The target was a terminase from Eubacteriales, possibly a single domain of it: MKSIIEIKESLINQLKNKKANTNYFLGLIDDYVWYFNQEKEMQEDIKARGRHYRAKSASGYLIDKENESLKNAVIFNKQKLAILKQLGLTIENVIPDDADDEM

The starting design was a minibinder of 75 residues: SIDFDEVERVLDTGDPELTKEYFSEMIEKYKNEPLNRYLFQVMLLVVETGERKGESFSTVKDYIEEFINFFIANS

Predicted starting complex, target first:
Amino acid sequence: MKSIIEIKESLINQLKNKKANTNYFLGLIDDYVWYFNQEKEMQEDIKARGRHYRAKSASGYLIDKENESLKNAVIFNKQKLAILKQLGLTIENVIPDDADDEM
Amino acid sequence: SIDFDEVERVLDTGDPELTKEYFSEMIEKYKNEPLNRYLFQVMLLVVETGERKGESFSTVKDYIEEFINFFIANS
């Protein structure tokens, strides 16, 4: 069985034979996983604390404040989807390696 | 074209080593179809990234299914 290291090195070598930026591509995958999990954490916080909570204002009155995780969930979702779109564009721009010989 | 039902059946095994082996086989199978090859390369890298971060395979499966659904909806 090939080791995970051997498989990863093989994929990196194959990507270097294309016009795709391998560091850029690997970074997109790492960021996708990160934003996916951040969005999930925000959704779990909303479930646990609700959409609003009571907090003291600067004047000392109790006010309703929107749970910051609502806005953060939207931000993380948008970033995650932008990464998925960029991964799709990178896949579509792949040039066949056996047909080109240096295109 | 890609047999996405087969992909789902492999993911449903819950076996990360079998899944990586399957994606590696598909990368070789599609060596002359660069778009299909790259799709499986992405999925393999997602499995490896999830493992490096210590994610459960259930979570890794969620990553891959979202990627597949996004790709289908936007291709």

The site was largely helical. Helix 3 of the binder lay against target F25, I29 and V33 and reached the loop residues I91 and P96, while helix 4 covered target Y32, F36, L81 and L84. Target D30, N37 and K80 offered polar partners around this mostly nonpolar surface. All structures and effects on binding described here were computed, and none was tested by experiment. Each candidate was made from the best design so far, called the parent, and compared with it.

## Candidate 1: position 53

Introducing K to A at position 53 decreased the binder's predicted affinity. In the parent, this helix 3 lysine rested against target V33; with alanine, the complex could not be modeled reliably. Lysine's long carbon chain can cover a nonpolar neighbor, and a methyl group was probably too short to do so. The change was dropped.

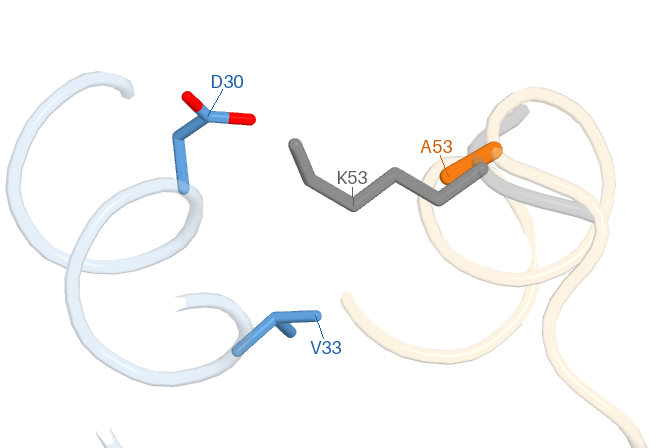
K to A at position 53, overlaid on the parent's pose, with the old side chain in gray, the new one in orange and target D30 and V33 in blue. In every panel, a dashed line is a polar contact in that particular model; a bond that most other predictions lack is treated as absent in the text.

## Candidate 2: position 46

Engineered into the parent, V to T at position 46 loosened predicted binding. The valine, on helix 3, only grazed target I29, and the threonine candidate had no dependable pose. The two side chains are similar in shape, so the cost may have come from placing a hydroxyl in nonpolar surroundings. Valine stayed.

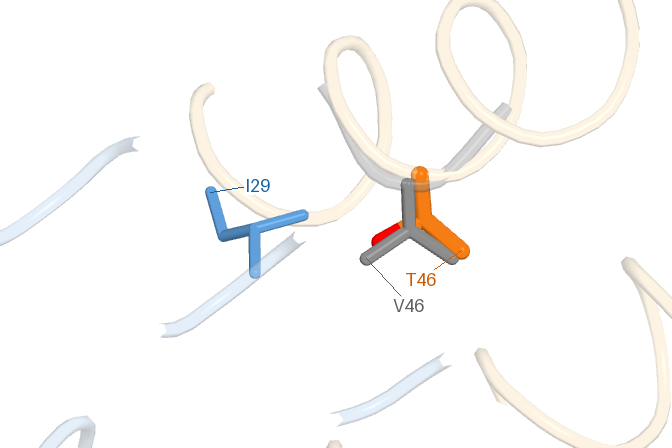
V to T at position 46, overlaid on the parent's pose beside target I29.

## Candidate 3: positions 37 and 66

With R to I at position 37 and E to V at position 66, predicted binding went down. Binder R37, on helix 3, had hardly reached target Q14. Binder E66, on helix 4, had hydrogen-bonded to target Y32, packed against F36 and K80, and formed a salt bridge with that lysine. The candidate's placement was uncertain. Losing the glutamate's polar bonds seemed the likelier cause, but the changes were not separated, and neither was kept.

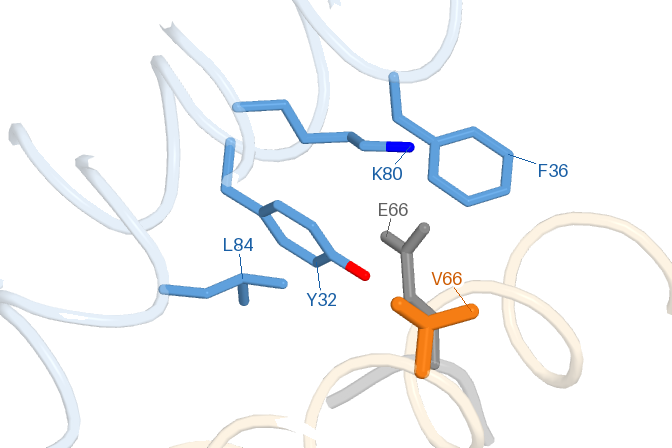
E to V at position 66, overlaid on the parent's pose near target Y32, F36, K80 and L84.

## Candidate 4: position 70

Introducing F to V at position 70 lowered the computed affinity. The phenylalanine on helix 4 had lain across target L81, L84 and K85, whereas valine gave no trustworthy model of the complex. A short, branched side chain probably could not span that patch, and the parent kept its ring.

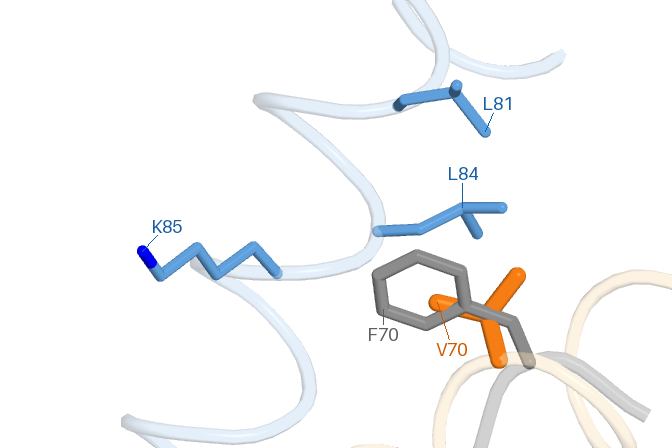
F to V at position 70, overlaid on the parent's pose against target L81, L84 and K85.

## Candidate 5: position 45

Built into the parent, L to A at position 45 tightened predicted binding. Leucine on helix 3 had touched target F25 and I29; alanine touched only F25, and the binder shifted on the target. A side chain can make contacts while holding two surfaces apart, so trimming this one may have allowed a better overall fit. This candidate became the parent.

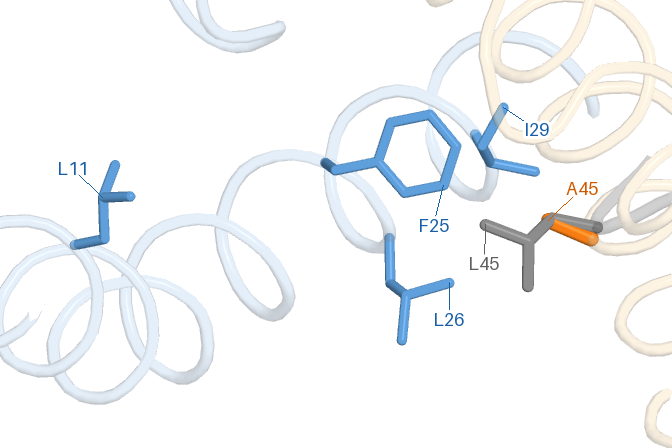
L to A at position 45, with target L11, F25, L26 and I29.

## Candidate 6: position 63

With Y to M at position 63, modeled binding went up. Tyrosine on helix 4 had packed against target V33, F36 and N37 and hydrogen-bonded to N37. Methionine gave up N37 and nestled against target Y32, V33 and F36, keeping the backbone hydrogen bond to Y32. Elsewhere, binder Y38, A45 and T49 gained contact with target V94, I29 and V33, respectively. Replacing the bulky ring with an aliphatic chain plausibly let both helices settle. The change was carried forward.

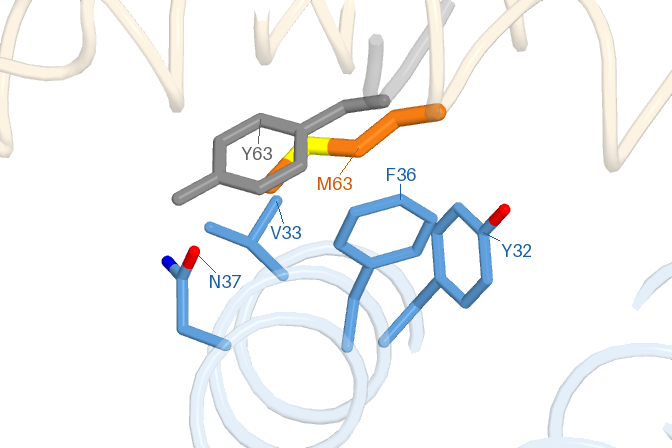
Y to M at position 63, with target Y32, V33, F36 and N37.

## Candidate 7: positions 38 and 67

Introducing Y to R at position 38 and F to I at position 67 increased the predicted affinity. On helix 3, tyrosine had contacted target F25, L87, T90, I91 and V94. Arginine lay along target F25, G88 and I95 and preserved the hydrogen bond to the L87 backbone, a role suited to its long stem and polar tip. On helix 4, isoleucine retained phenylalanine's contact with target L84 and added Y32.

The binder also moved, bringing its L35 onto target L89, T90 and V94. Binder T49 and K53 left target V33, and binder T59 left target F36. A better fit to the target loop may explain the gain, though neither change could be credited alone. Both entered the parent.

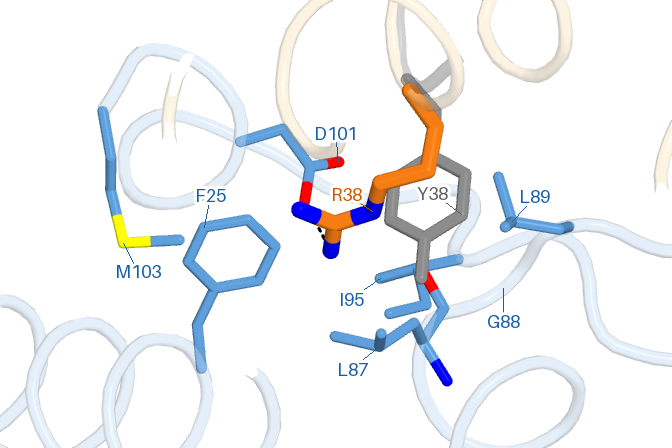
Y to R at position 38, with target residues including F25, L87, G88 and I95.

## Candidate 8: position 71

Engineered into the parent, F to R at position 71 roughly preserved predicted binding. The helix 4 ring had packed against target L89, and arginine hydrogen-bonded to that residue's backbone instead. Binder L35 lost target L89 and V94, and binder L39 also lost L89. The new bond may have offset the lost packing, and the parent was retained.

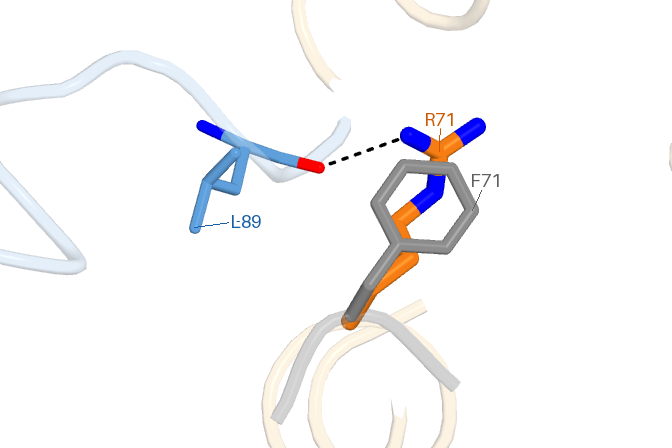
F to R at position 71, beside target L89.

## Candidate 9: position 52

With R to S at position 52, computed binding stayed about level. The helix 3 arginine had formed a salt bridge with target D30, while serine found no lasting partner. Charged groups give up favorable interactions with water when they pair, which may be why this bridge was worth little. The change was not adopted.

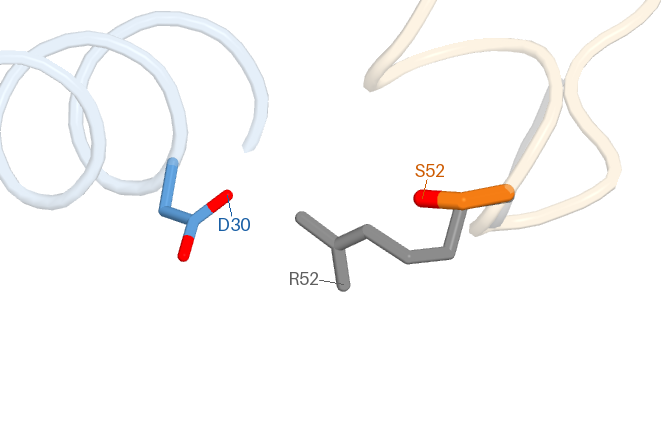
R to S at position 52, near target D30.

## Candidate 10: position 63

Introducing M to I at position 63 left the predicted affinity essentially unchanged. Isoleucine covered the same target residues, Y32, V33 and F36, without the backbone hydrogen bond. Binder T49, E55 and D62 picked up target D30, V33 and F36, respectively. Binder E66 moved away from the like charge of target E39 but lost its packing with K80, and binder F70 lost target K85. Either aliphatic side chain appeared to suit this patch, and methionine stayed.

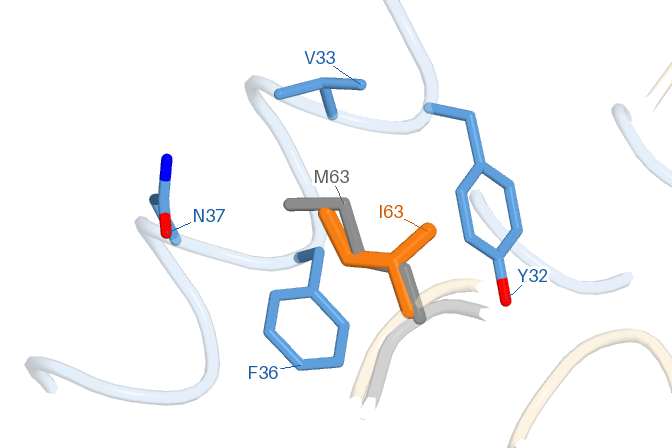
M to I at position 63, with target Y32, V33, F36 and N37.

## Candidate 11: position 70

Placed in the parent, F to W at position 70 maintained about the same modeled binding. Phenylalanine by now touched target L81, L84, K85, L89 and T90, and tryptophan kept all but L81. Binder R38 gained target L89, while binder N74 lost target T90. The patch seemed to accept a larger ring without rewarding it, so phenylalanine remained.

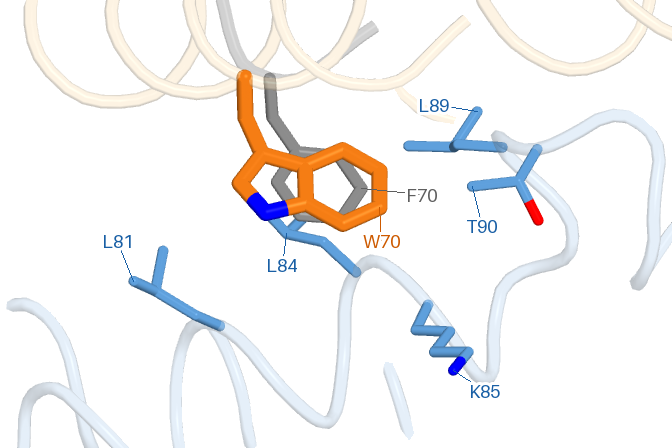
F to W at position 70, with target L81, L84, K85, L89 and T90.

## Candidate 12: position 55

With E to I at position 55, predicted binding hardly moved. This glutamate in a binder loop had hydrogen-bonded to target N37. Isoleucine only brushed target V33 and N37, while binder V42 gained contact with target I29. The hydrogen bond was apparently dispensable or compensated, and the parent stood.

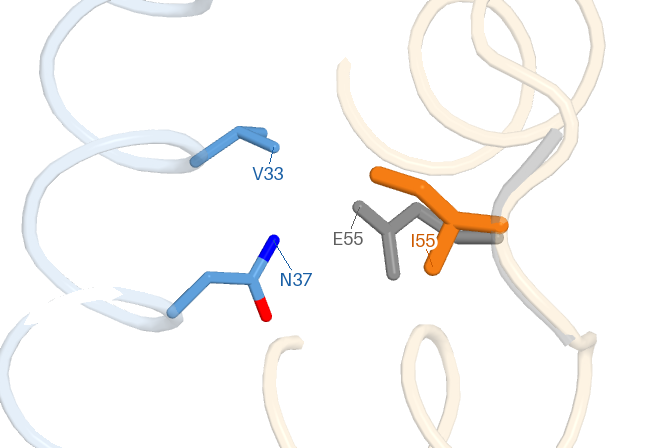
E to I at position 55, near target V33 and N37.

## Candidate 13: positions 33 and 61

Introducing E to D at position 33 and K to E at position 61 sharply decreased the predicted affinity. Neither binder E33, in a loop, nor binder K61, on helix 4, had touched the target consistently, and the candidate could not be placed with confidence. The contacts did not explain the loss. An effect on the binder's own fold or charge balance was possible, and both changes were discarded.

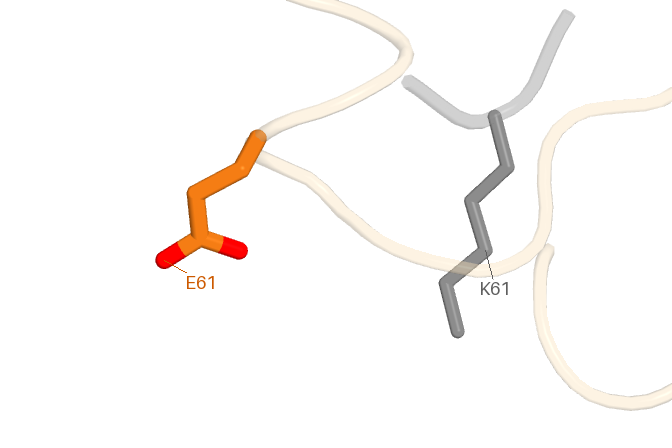
K to E at position 61, overlaid on the parent's pose, with no target residue close enough to draw.

## Candidate 14: position 70

Engineered into the parent, F to Y at position 70 kept predicted binding much the same. Tyrosine held on to target L84, L89 and T90 but let go of L81 and K85. Together with tryptophan, and with valine in an earlier parent, this suggested that having a broad ring mattered more than which ring it was. Phenylalanine was kept.

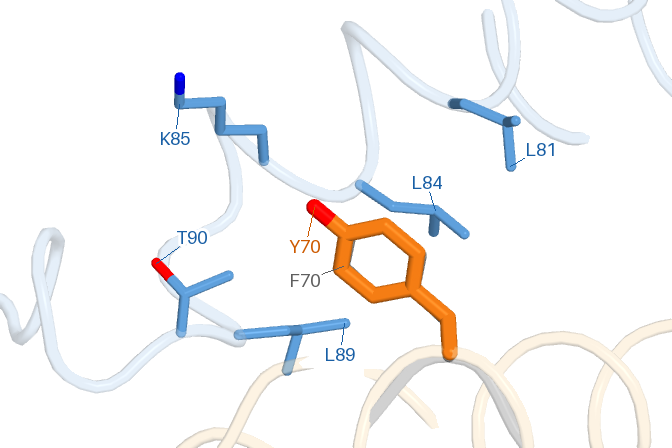
F to Y at position 70, with target L81, L84, K85, L89 and T90.

## Candidate 15: position 52

With R to T at position 52, modeled binding held roughly steady. Like serine, threonine gave up the salt bridge to target D30 and made no stable contact in its place. This supported the inference that the bridge contributed little. The parent kept arginine.

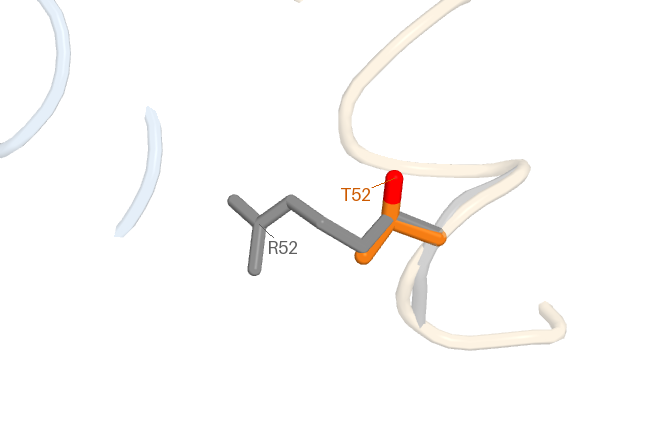
R to T at position 52, with the parent overlaid on the candidate's pose and no target residue close enough to draw.

## Candidate 16: position 35

Introducing L to T at position 35 made little difference to the computed affinity. Leucine, early in helix 3, had leaned on target L89, T90 and V94, whereas threonine made no persistent contact. The contacts alone did not explain this tolerance, though packing at the edge of a site may count for little. Leucine stayed.

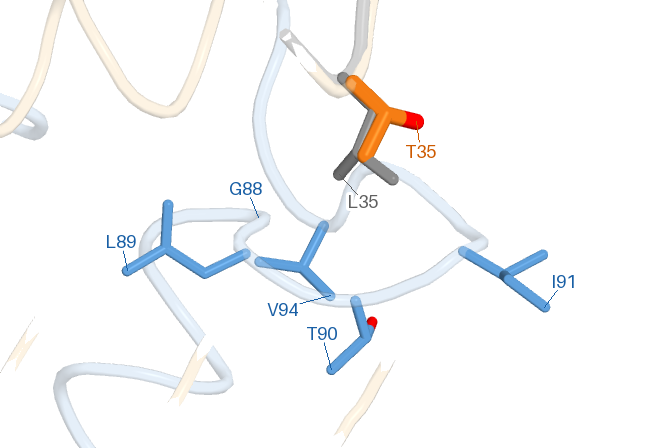
L to T at position 35, with target G88, L89, T90, I91 and V94.

## Candidate 17: position 37

Built into the parent, R to K at position 37 largely preserved predicted binding. The helix 3 arginine had only skimmed target D97 and D101, and lysine had no regular partner. With the positive charge conserved, there was probably little to lose. The change was not carried forward.

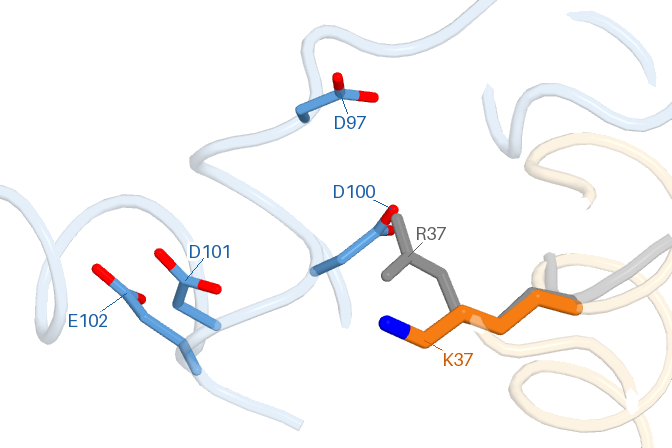
R to K at position 37, near target D97, D100, D101 and E102.

## Candidate 18: positions 34 and 49

With P to Y at position 34 and T to W at position 49, both on helix 3, predicted binding fell. Proline had scarcely met target V94 and I95; tyrosine packed against V94 and hydrogen-bonded to the I95 backbone. Tryptophan kept threonine's contact with target I29, added V33 and hydrogen-bonded to D30.

However, binder L35 lost target V94, binder R52 lost its bridge to target D30, and binder E55 lost its bond to target N37. The larger side chains may have gained local contacts at the expense of the overall fit. Neither could be blamed alone, and both were dropped.

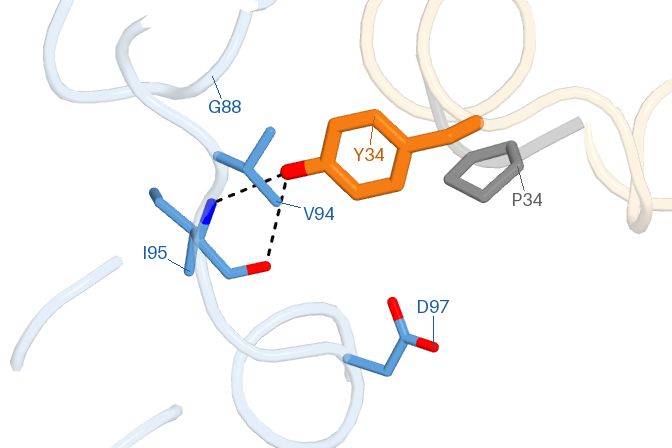
P to Y at position 34, with target G88, V94, I95 and D97.

## Candidate 19: position 74

Introducing N to S at position 74 left the predicted affinity about where it was. Near the end of helix 4, asparagine and serine both rested against target T90, suggesting that either small polar side chain would serve. The parent was retained.

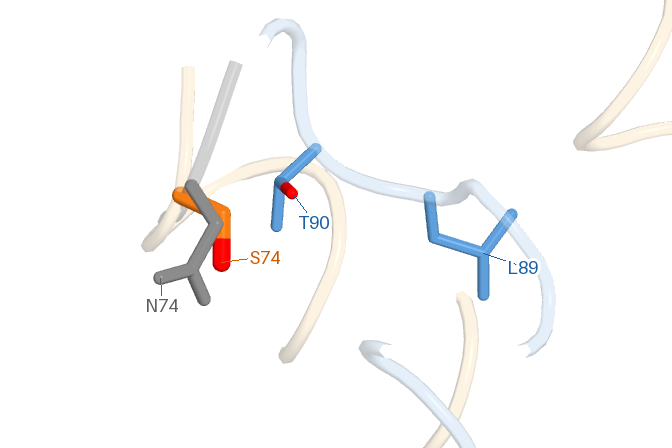
N to S at position 74, beside target L89 and T90.

## The resulting design

Candidate 7 was the best overall, with far better predicted binding than the starting design. It carried L to A at position 45, Y to M at position 63, Y to R at position 38 and F to I at position 67.

Its sequence was: SIDFDEVERVLDTGDPELTKEYFSEMIEKYKNEPLNRRLFQVMLAVVETGERKGESFSTVKDMIEEIINFFIANS

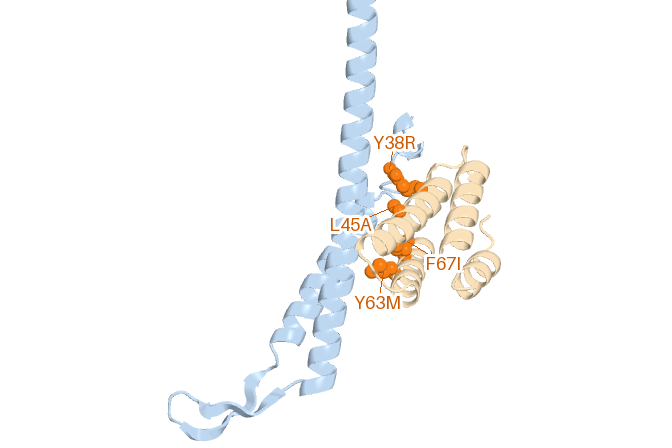
The whole final complex, with the target in pale blue, the binder in pale orange and the side chains that differ from the start as orange spheres.

## What the target wanted

The predictions favored a close, mostly nonpolar fit along two binder helices. On helix 3, this meant a small residue at position 45 against target F25 and I29, flanked by binder V42 and V46. On helix 4, it meant methionine or isoleucine at position 63 against target Y32, V33 and F36, and an aromatic ring at position 70 over target L84, L89 and T90. Binder R38 and I67 were favored as a pair, reaching the target's L87 backbone and Y32, respectively. Binder E66 also looked worth keeping for its bonds to target Y32 and K80, although it was never changed alone.

Binder positions 35, 37, 52, 55, 71 and 74 tolerated the single changes tried, without predicted gain. In the starting design, the predictions disfavored alanine at 53, threonine at 46, valine at 70, and isoleucine at 37 combined with valine at 66. Later, they argued against adding bulky rings at 34 and 49 together, despite the new contacts, and strongly against pairing aspartate at 33 with glutamate at 61, even though neither position had been in steady contact with the target.